Designing a minibinder against an enterococcal acetyltransferase

The target is the [ribosomal protein bS18]-alanine N-acetyltransferase of Enterococcus. Its site consists mostly of strands and loops, with acidic, basic and nonpolar side chains close together.

Target sequence: MIKDKNNFTTDILSEILFQIADVSYPNGSPWSKVQWETDLELPHSFYFIDEQADKVVGFLACHLVVDEIEIMQVAVHPAQQKQGIAQQLLEQLASFAREKAAASIFLEVRESNQAAKKAYQKSGFEAIGVRKKYYHAPVEDAIIMLKKVR

Starting binder, 63 residues: MDREEFLEKLRKAASDISDQEAFHIVRQIVRNTGESDPEKLVELFGEAYEKYRETGGEEFLLR

Backbone model:
Amino acid sequence: MIKDKNNFTTDILSEILFQIADVSYPNGSPWSKVQWETDLELPHSFYFIDEQADKVVGFLACHLVVDEIEIMQVAVHPAQQKQGIAQQLLEQLASFAREKAAASIFLEVRESNQAAKKAYQKSGFEAIGVRKKYYHAPVEDAIIMLKKVR
Amino acid sequence: MDREEFLEKLRKAASDISDQEAFHIVRQIVRNTGESDPEKLVELFGEAYEKYRETGGEEFLLR
């Protein structure tokens, strides 16, 4: 079931999101628990949280500013991967974008992350540019991807 | 403020960059300040654009 951030207290949710991100990314969570707390409290942040049998199994965090959505994080617990959860989260985001009359959805992804790029392409995103040396540890270019909603 | 009005104001402040690059600067403002009100973002854009140019297009901080 997809829930939003208002179904949780910030303290509890920030810990849950940190733990899922920490086990899902090769280098652990990209944000500290405090950074998750800060983002959860922003008026322009929106969260799609997949909870199954009272456990959070995945989430998508985004920002909506003016009429453009930026995906900040997408993570699915390793034990629940290959079950289409990320695709379902992206479909929920697309429905939200239409409801909000957003023009587009934007993201950045490491050039080397072929699995993520393919997943986004399957969801209707297209590569539109490159930001050189955007990521650090290690240094790597970012591929900029966009999905037009309107 | 709708998208086209917003973009037109950004174009007036920074006529030498694309709309995509202007939105990149706007995203940096949002990340650095937590501001999301379109009118306030337009107000901050001029200084952010100048800092963006000083850094050669890398991340920047507003003061």

Every structure and every effect on binding described here is computed by a model, and none is measured.

The starting binder lays its second helix across the target's Val65, Glu68, Glu70, Phe106, Glu108 and Arg131, while its first helix meets the target's Val66 and Asp67. Each variant is made from, and compared with, the best design so far, called the reference. All mutations are in the binder.

Would p.Glu21Ala/p.Glu59Gln leave the binder binding any differently from the reference?

Prediction: Yes, far more weakly. The model cannot place this variant with confidence. Binder Glu21, in the second helix, forms a salt bridge with target Arg131 that alanine cannot make, while binder Glu59 has no stable contact. The missing charge pair is a plausible cause, though the mutations are not separated.

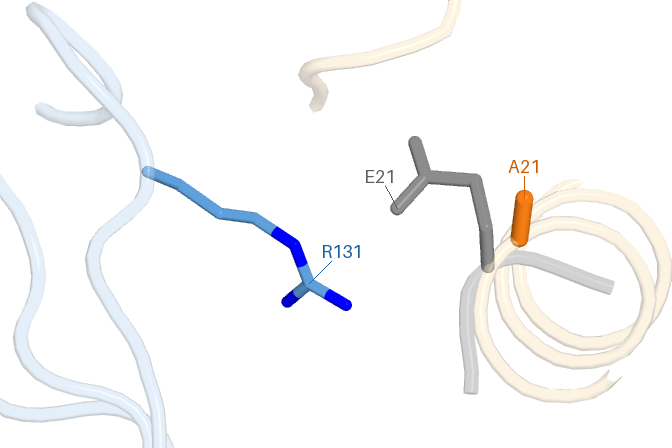
The p.Glu21Ala mutation near target Arg131, with the old side chain gray, the new one orange and target residues blue. Only one of the repeated predictions is pictured each time, with dashes for its possible hydrogen bonds; the discussion ignores those that don't recur across predictions.

If we make p.Arg27Trp, do we lose affinity?

Prediction: No, we gain it. In the second helix, binder Arg27 pairs with target Glu68 but lies near the like-charged target Arg131. Tryptophan hydrogen-bonds to target Glu68, still rests on Glu70 and Phe106, and also covers His63, Val65 and Ile69. Binder Arg3 gains a salt bridge to target Glu68. A broad, neutral ring probably fills this surface better while easing repulsion. This variant becomes the reference.

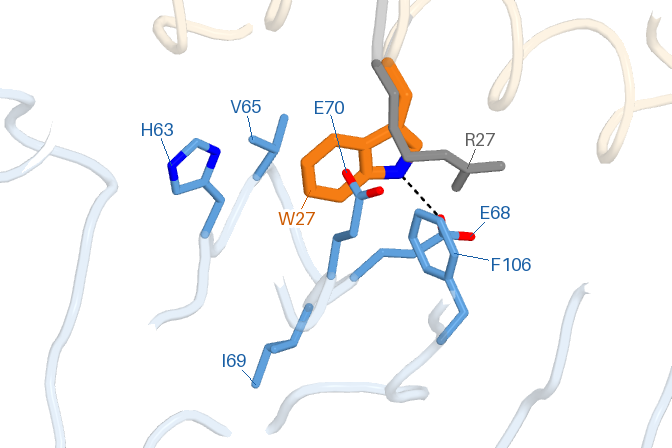
The p.Arg27Trp mutation among target His63, Val65, Glu68, Ile69, Glu70 and Phe106.

Does p.Val30Ile/p.Pro38Met impair binding to the target?

Prediction: Yes, severely. No reliable complex emerges. In the reference, binder Val30 sits against target His44 and Val65, and binder Pro38, in the third helix, against target Val66. Larger side chains may crowd these spots, or losing proline may alter the helix.

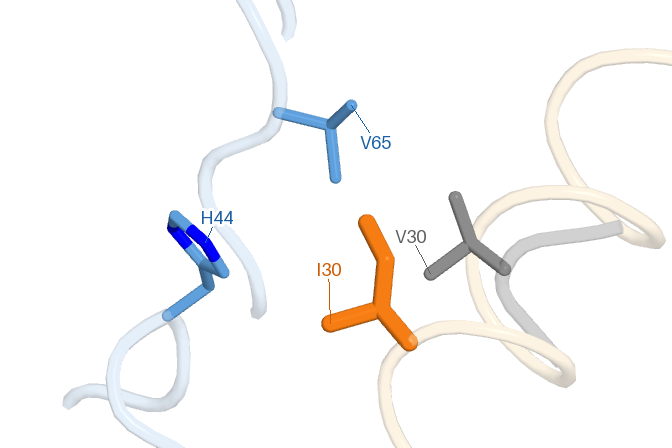
The p.Val30Ile mutation beside target His44 and Val65.

Would p.Arg31Tyr/p.Ser36Asn be a stronger or a weaker candidate?

Prediction: Much weaker, it seems. Its position on the target is uncertain. Binder Arg31, in the second helix, forms salt bridges with target Glu70 and Glu108, and binder loop residue Ser36 hydrogen-bonds to target His44. Tyrosine removes the charge and asparagine adds bulk, and either could contribute.

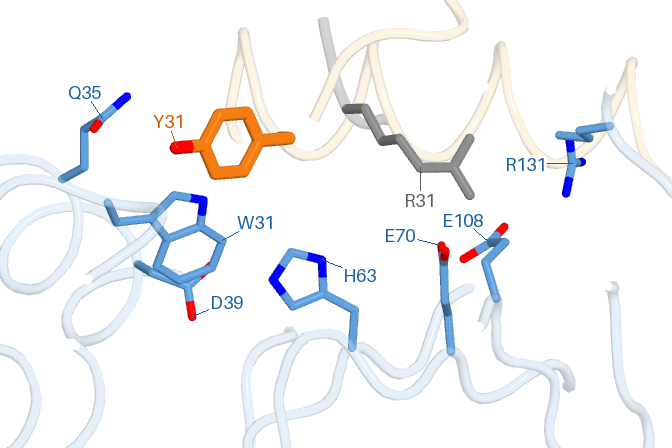
The p.Arg31Tyr mutation with target His63, Glu70, Glu108 and Arg131.

Would p.Met1Gln/p.Phe6His change how the binder binds?

Prediction: Yes, it binds far more weakly. The model settles on no convincing arrangement. Binder Met1 only grazes target Val66, whereas Phe6, in the binder's first helix, rests against it. A smaller, more polar histidine is probably a poorer partner for valine, though glutamine's share is unknown.

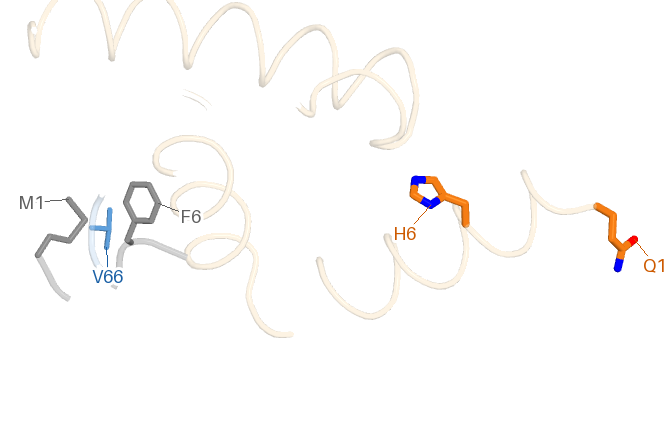
The p.Met1Gln/p.Phe6His variant laid onto the earlier design's pose, near target Val66.

If we make p.Met1Trp/p.Phe23Ala, do we lose affinity?

Prediction: Yes, affinity falls steeply. The variant has no dependable placement. Binder Phe23, in the second helix, covers target Val66 and Glu68, and alanine would leave a gap there. That seems a likelier cause than the change at the binder's peripheral Met1.

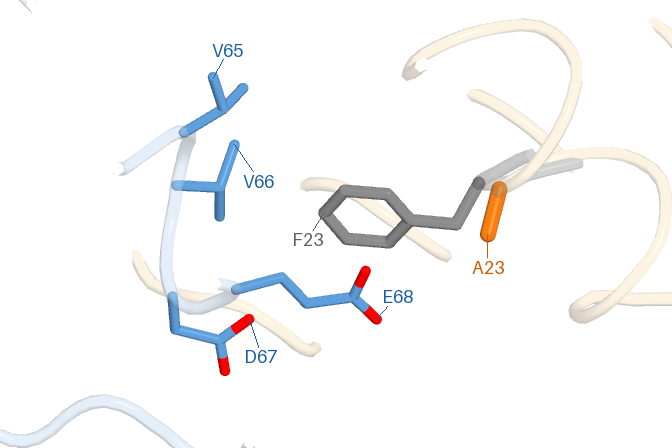
The p.Met1Trp/p.Phe23Ala variant laid onto the earlier design's pose, showing position 23 near target Val66 and Glu68.

Does p.Gly34His/p.Leu62Phe impair binding?

Prediction: No, it improves binding. Binder loop residue Gly34 only skims target Leu42 and His44, whereas histidine lays a ring against Leu42. Binder position 62, in a short strand, has no lasting contact before or after. The added packing may explain the gain, but neither mutation is tested alone. Both enter the reference.

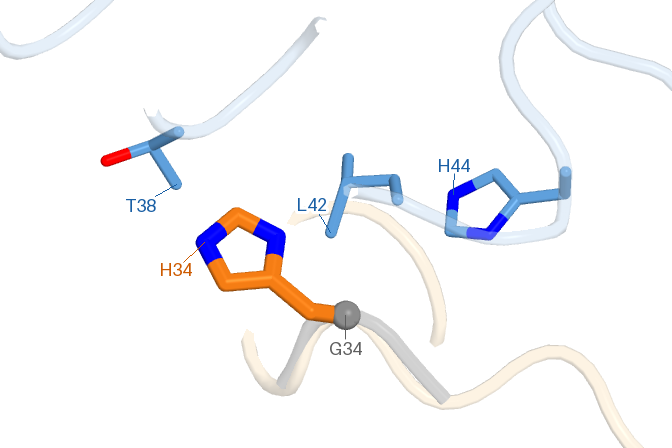
The p.Gly34His mutation beside target Thr38, Leu42 and His44.

Would p.Arg3Leu/p.Phe23Met be a stronger or a weaker candidate?

Prediction: Far weaker, it seems. Binder Arg3, in the first helix, forms salt bridges with target Asp67 and Glu68. Leucine still touches them and makes a backbone hydrogen bond to Asp67, but offers no charge. Binder Met23 loses target Val66 and hardly reaches Glu68. Both losses may matter.

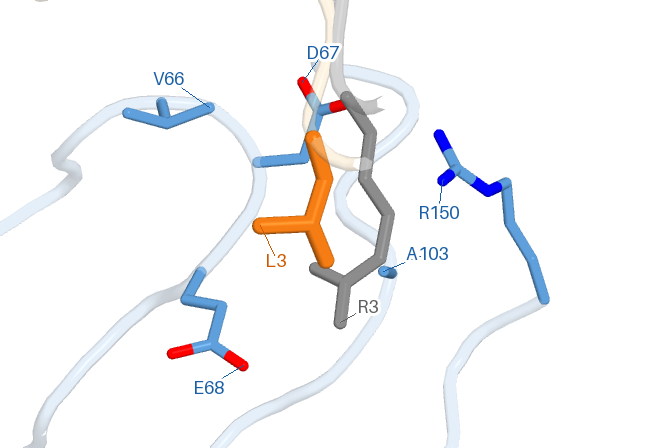
The p.Arg3Leu mutation near target Val66, Asp67 and Glu68.

Would p.Arg3Lys/p.Arg31Lys bind any differently from the reference?

Prediction: Yes, much more weakly. The binder shifts on the target. Binder Lys3 loses the salt bridges to target Asp67 and Glu68, hydrogen-bonding instead to the backbone of target Lys100 and Ala101. Binder Lys31 keeps target Glu70 but loses Glu108. Charge alone appears insufficient, perhaps because arginine's broad tip spans neighboring acids more readily.

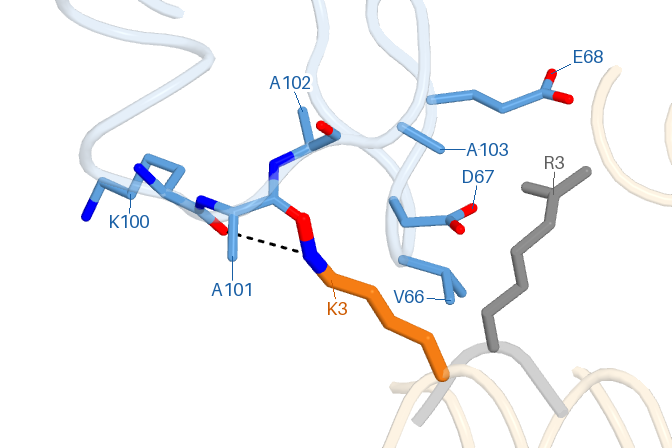
The p.Arg3Lys mutation with target Asp67, Glu68, Lys100 and Ala101.

If we make p.Phe6Trp/p.Phe23Lys, do we lose affinity?

Prediction: Yes, affinity falls. Binder Trp6 keeps the contact with target Val66. Binder Lys23 gives up that valine and pairs with target Asp67, while binder Arg3 loses its salt bridge to target Glu68. The new charge pair apparently fails to compensate, although tryptophan's bulk could also be costly.

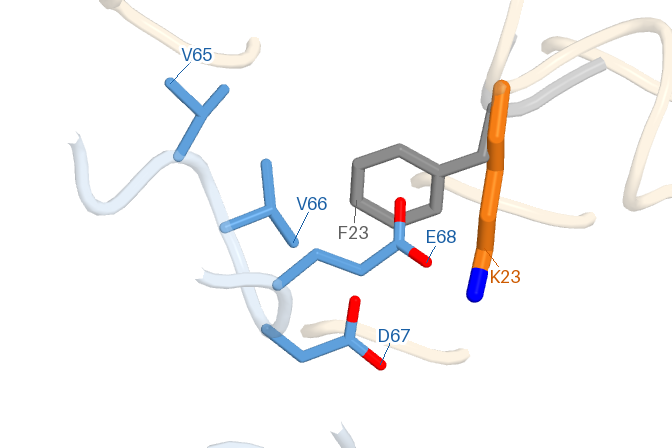
The p.Phe23Lys mutation beside target Val65, Val66, Asp67 and Glu68.

Does p.Ser36Ala/p.Leu61Asp impair binding?

Prediction: No, binding improves. Binder Ala36 stays against target His44 without serine's hydrogen bond. Where Leu61 has no stable contact, Asp61 joins the binder's strand to target Gly129 and Val130 through backbone hydrogen bonds. Binder Phe60 settles onto target Arg131 and Ile144, while binder His24 leaves Arg131. Strand pairing may drive the gain, with aspartate's side chain acting indirectly, if at all. Both mutations are carried forward.

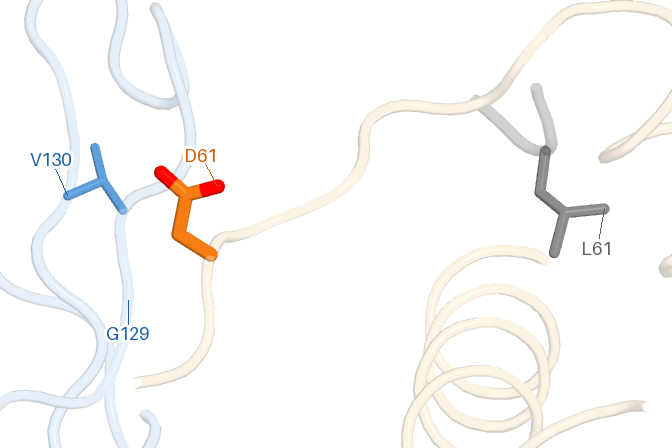
The p.Leu61Asp mutation near target Gly129 and Val130, with the old binder laid onto the new pose.

Would p.Arg31Tyr/p.Glu59Pro be a stronger or a weaker candidate?

Prediction: Neither; it seems equivalent. Binder Tyr31 replaces arginine's salt bridges with packing and a hydrogen bond to target Glu70, and brings no positive charge near target Arg131. These effects may balance. Binder Pro59 loses a faint touch on target Val130, and binder Phe60 and Asp61 also lose contacts. Tyrosine is thus tolerated here, so its earlier failure may reflect Asn36 or the older reference. The reference stays.

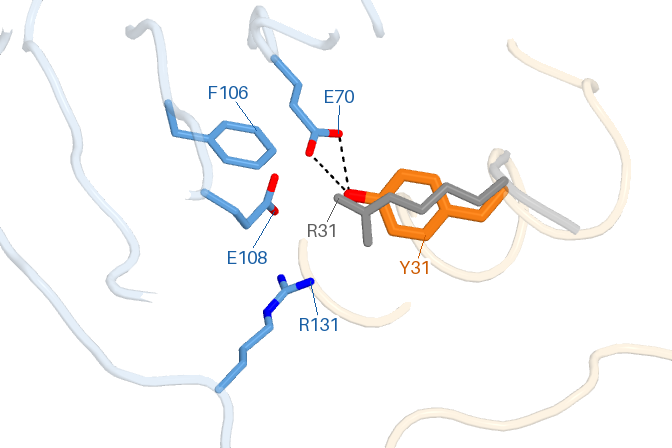
The p.Arg31Tyr mutation among target Glu70, Phe106, Glu108 and Arg131.

Would p.Asp61Lys/p.Arg63Pro bind any differently from the reference?

Prediction: Yes, more weakly. Binder Lys61 loses the backbone pairing with target Gly129 and Val130. Binder Pro63 loses arginine's packing and backbone hydrogen bond with target Ile128. Binder Phe60 and Phe62 also let go, so release of the whole tail is the likely cause.

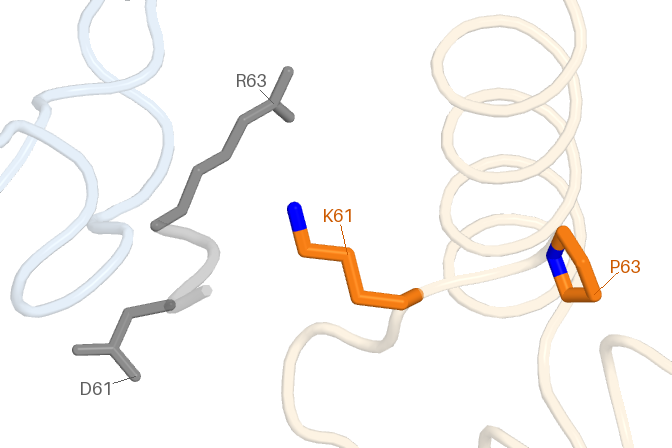
The p.Asp61Lys/p.Arg63Pro mutations, with the old binder laid onto the new pose and no target residue near enough to draw.

If we make p.Val30Ala/p.Arg63Ile, do we lose affinity?

Prediction: Yes, it drops. Unlike valine, binder Ala30 scarcely reaches target Val65. Binder Ile63 keeps the backbone bond to target Ile128 and lies against Ala127, Ile128 and Gly129, though binder Phe62 leaves Ile128. With the tail still attached, poorer filling at position 30 is the more plausible explanation.

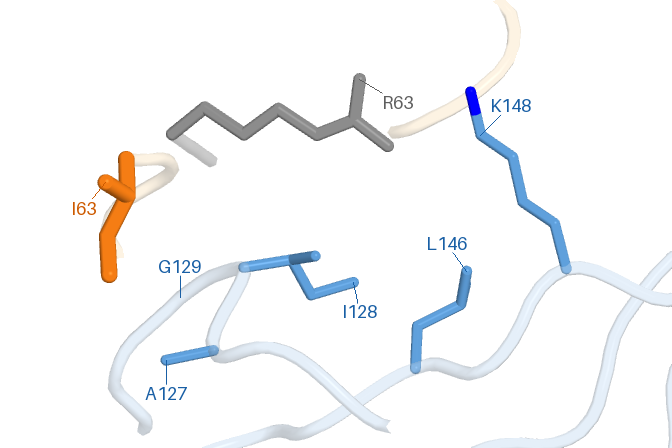
The p.Arg63Ile mutation beside target Ala127, Ile128 and Gly129.

Does p.Trp27Arg/p.Ala36Glu impair binding?

Prediction: Yes, greatly. No trustworthy complex is found. The binder loses the tryptophan covering target His63, Val65 and Phe106, and gains a longer, charged side chain where alanine meets target His44. Since the starting design docks with Arg27, glutamate may add to the damage.

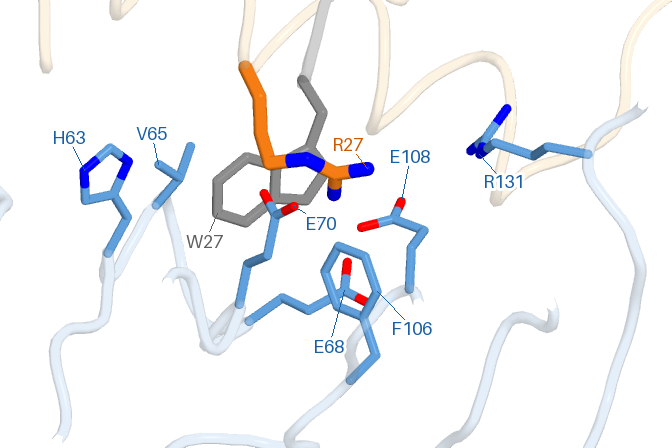
The p.Trp27Arg mutation among target His63, Val65, Glu68, Glu70, Phe106 and Arg131.

Would p.Phe6Tyr/p.Arg31Gln be a stronger or a weaker candidate?

Prediction: Much weaker, it seems. The model cannot dock it reliably. Binder Tyr6 adds a hydroxyl to the ring that meets target Val66. Binder Gln31 has neither arginine's charge for target Glu70 and Glu108 nor tyrosine's packing surface. Either could be responsible.

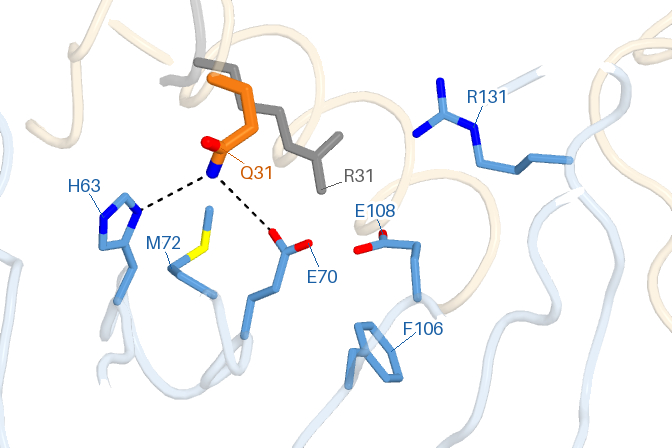
The p.Arg31Gln mutation near target Glu70, Phe106, Glu108 and Arg131.

Would p.Phe62Leu/p.Arg63Pro bind any differently from the reference?

Prediction: No, essentially no differently. Binder Phe62 and Arg63 both lean on target Ile128, whereas leucine only brushes it and proline makes no stable contact. The tail's tip seems dispensable, which points toward Lys61 in the earlier variant containing Pro63. The reference is unchanged.

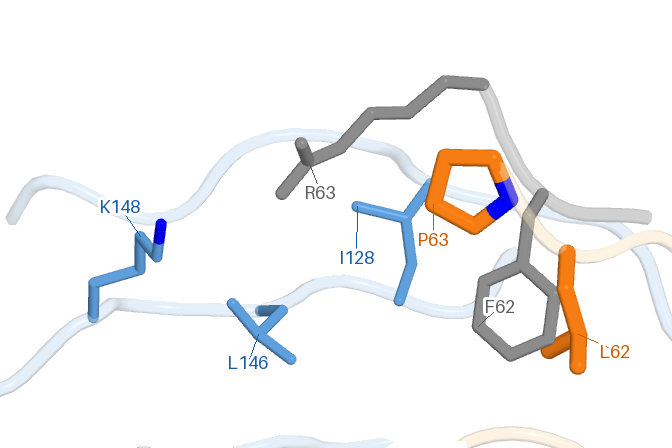
The p.Phe62Leu/p.Arg63Pro mutations near target Ile128, Leu146 and Lys148.

If we make p.Phe62Leu alone, do we lose affinity?

Prediction: No, affinity is kept. Binder positions 62 and 63 both leave target Ile128, and binder Asp61 loses its bond to target Val130. These contacts apparently add little, which hints that His34 accounts for the earlier gain alongside Phe62. The reference stands.

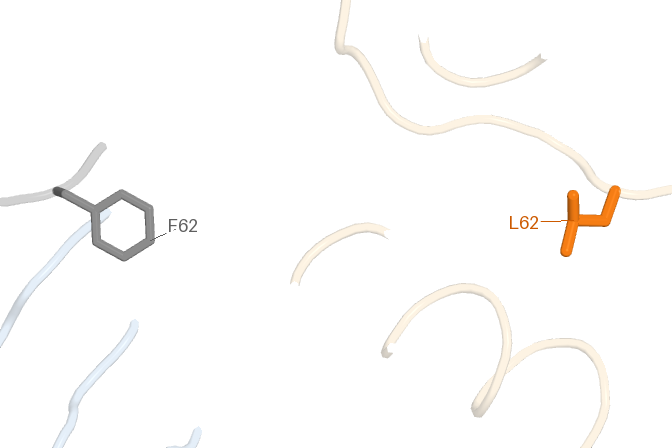
The p.Phe62Leu mutation, with the old binder laid onto the new pose and no target residue near enough to draw.

Does p.Arg31Asn/p.Phe62Leu impair binding?

Prediction: Yes, binding is impaired. Binder Asn31 hydrogen-bonds to target Glu70, but the salt bridges are gone. Binder Leu62 and Arg63 stop packing against target Ile128, and binder Phe60 leaves target Arg131 and Ile144 as binder His24 returns to Arg131. Because Leu62 alone is neutral, the short, uncharged asparagine is the likely cause.

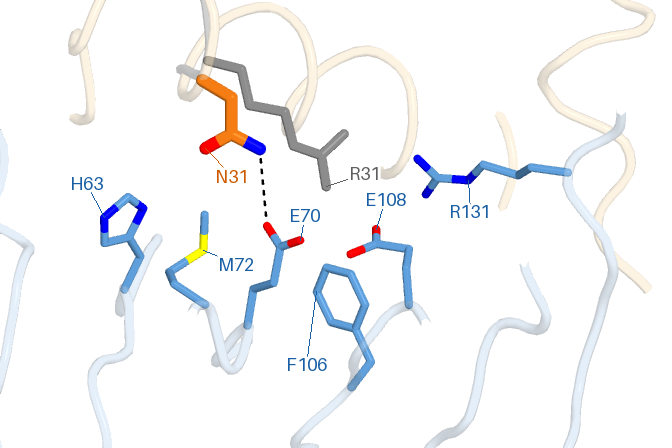
The p.Arg31Asn mutation near target Glu70, Phe106, Glu108 and Arg131.

The best design overall carries p.Arg27Trp/p.Gly34His/p.Ser36Ala/p.Leu61Asp/p.Leu62Phe. It is predicted to bind far better than the starting design, with a confidently modelled interface.

Final binder: MDREEFLEKLRKAASDISDQEAFHIVWQIVRNTHEADPEKLVELFGEAYEKYRETGGEEFDFR

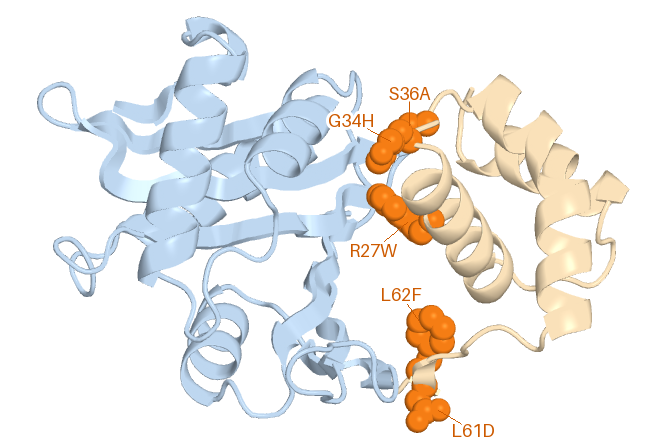
The whole final complex, with the target pale blue, the binder pale orange and side chains that differ from the start as orange spheres.

The predictions favor a binder that combines nonpolar packing with well-placed arginines. The clearest evidence is for tryptophan at binder position 27, over target His63, Val65, Glu68, Glu70 and Phe106. The other preferences rest mostly on paired mutations and are less certain. They favor binder Phe6 and Phe23 against target Val66, and binder Val30 against target Val65. Binder Arg3 suits target Asp67 and Glu68, and binder Arg31 suits target Glu70 and Glu108, although tyrosine can be tolerated at 31.

At the edges, the predictions favor binder His34 against target Leu42, a small residue at binder position 36 beside target His44, and a tail with Asp61 pairing along target Gly129 and Val130. Binder positions 62 and 63 are more forgiving. They argue against swapping the interface arginines for lysine, putting asparagine or glutamine at 31, replacing the phenylalanines at 6 and 23 with smaller or more polar residues, resizing Val30, or removing the charge of binder Glu21.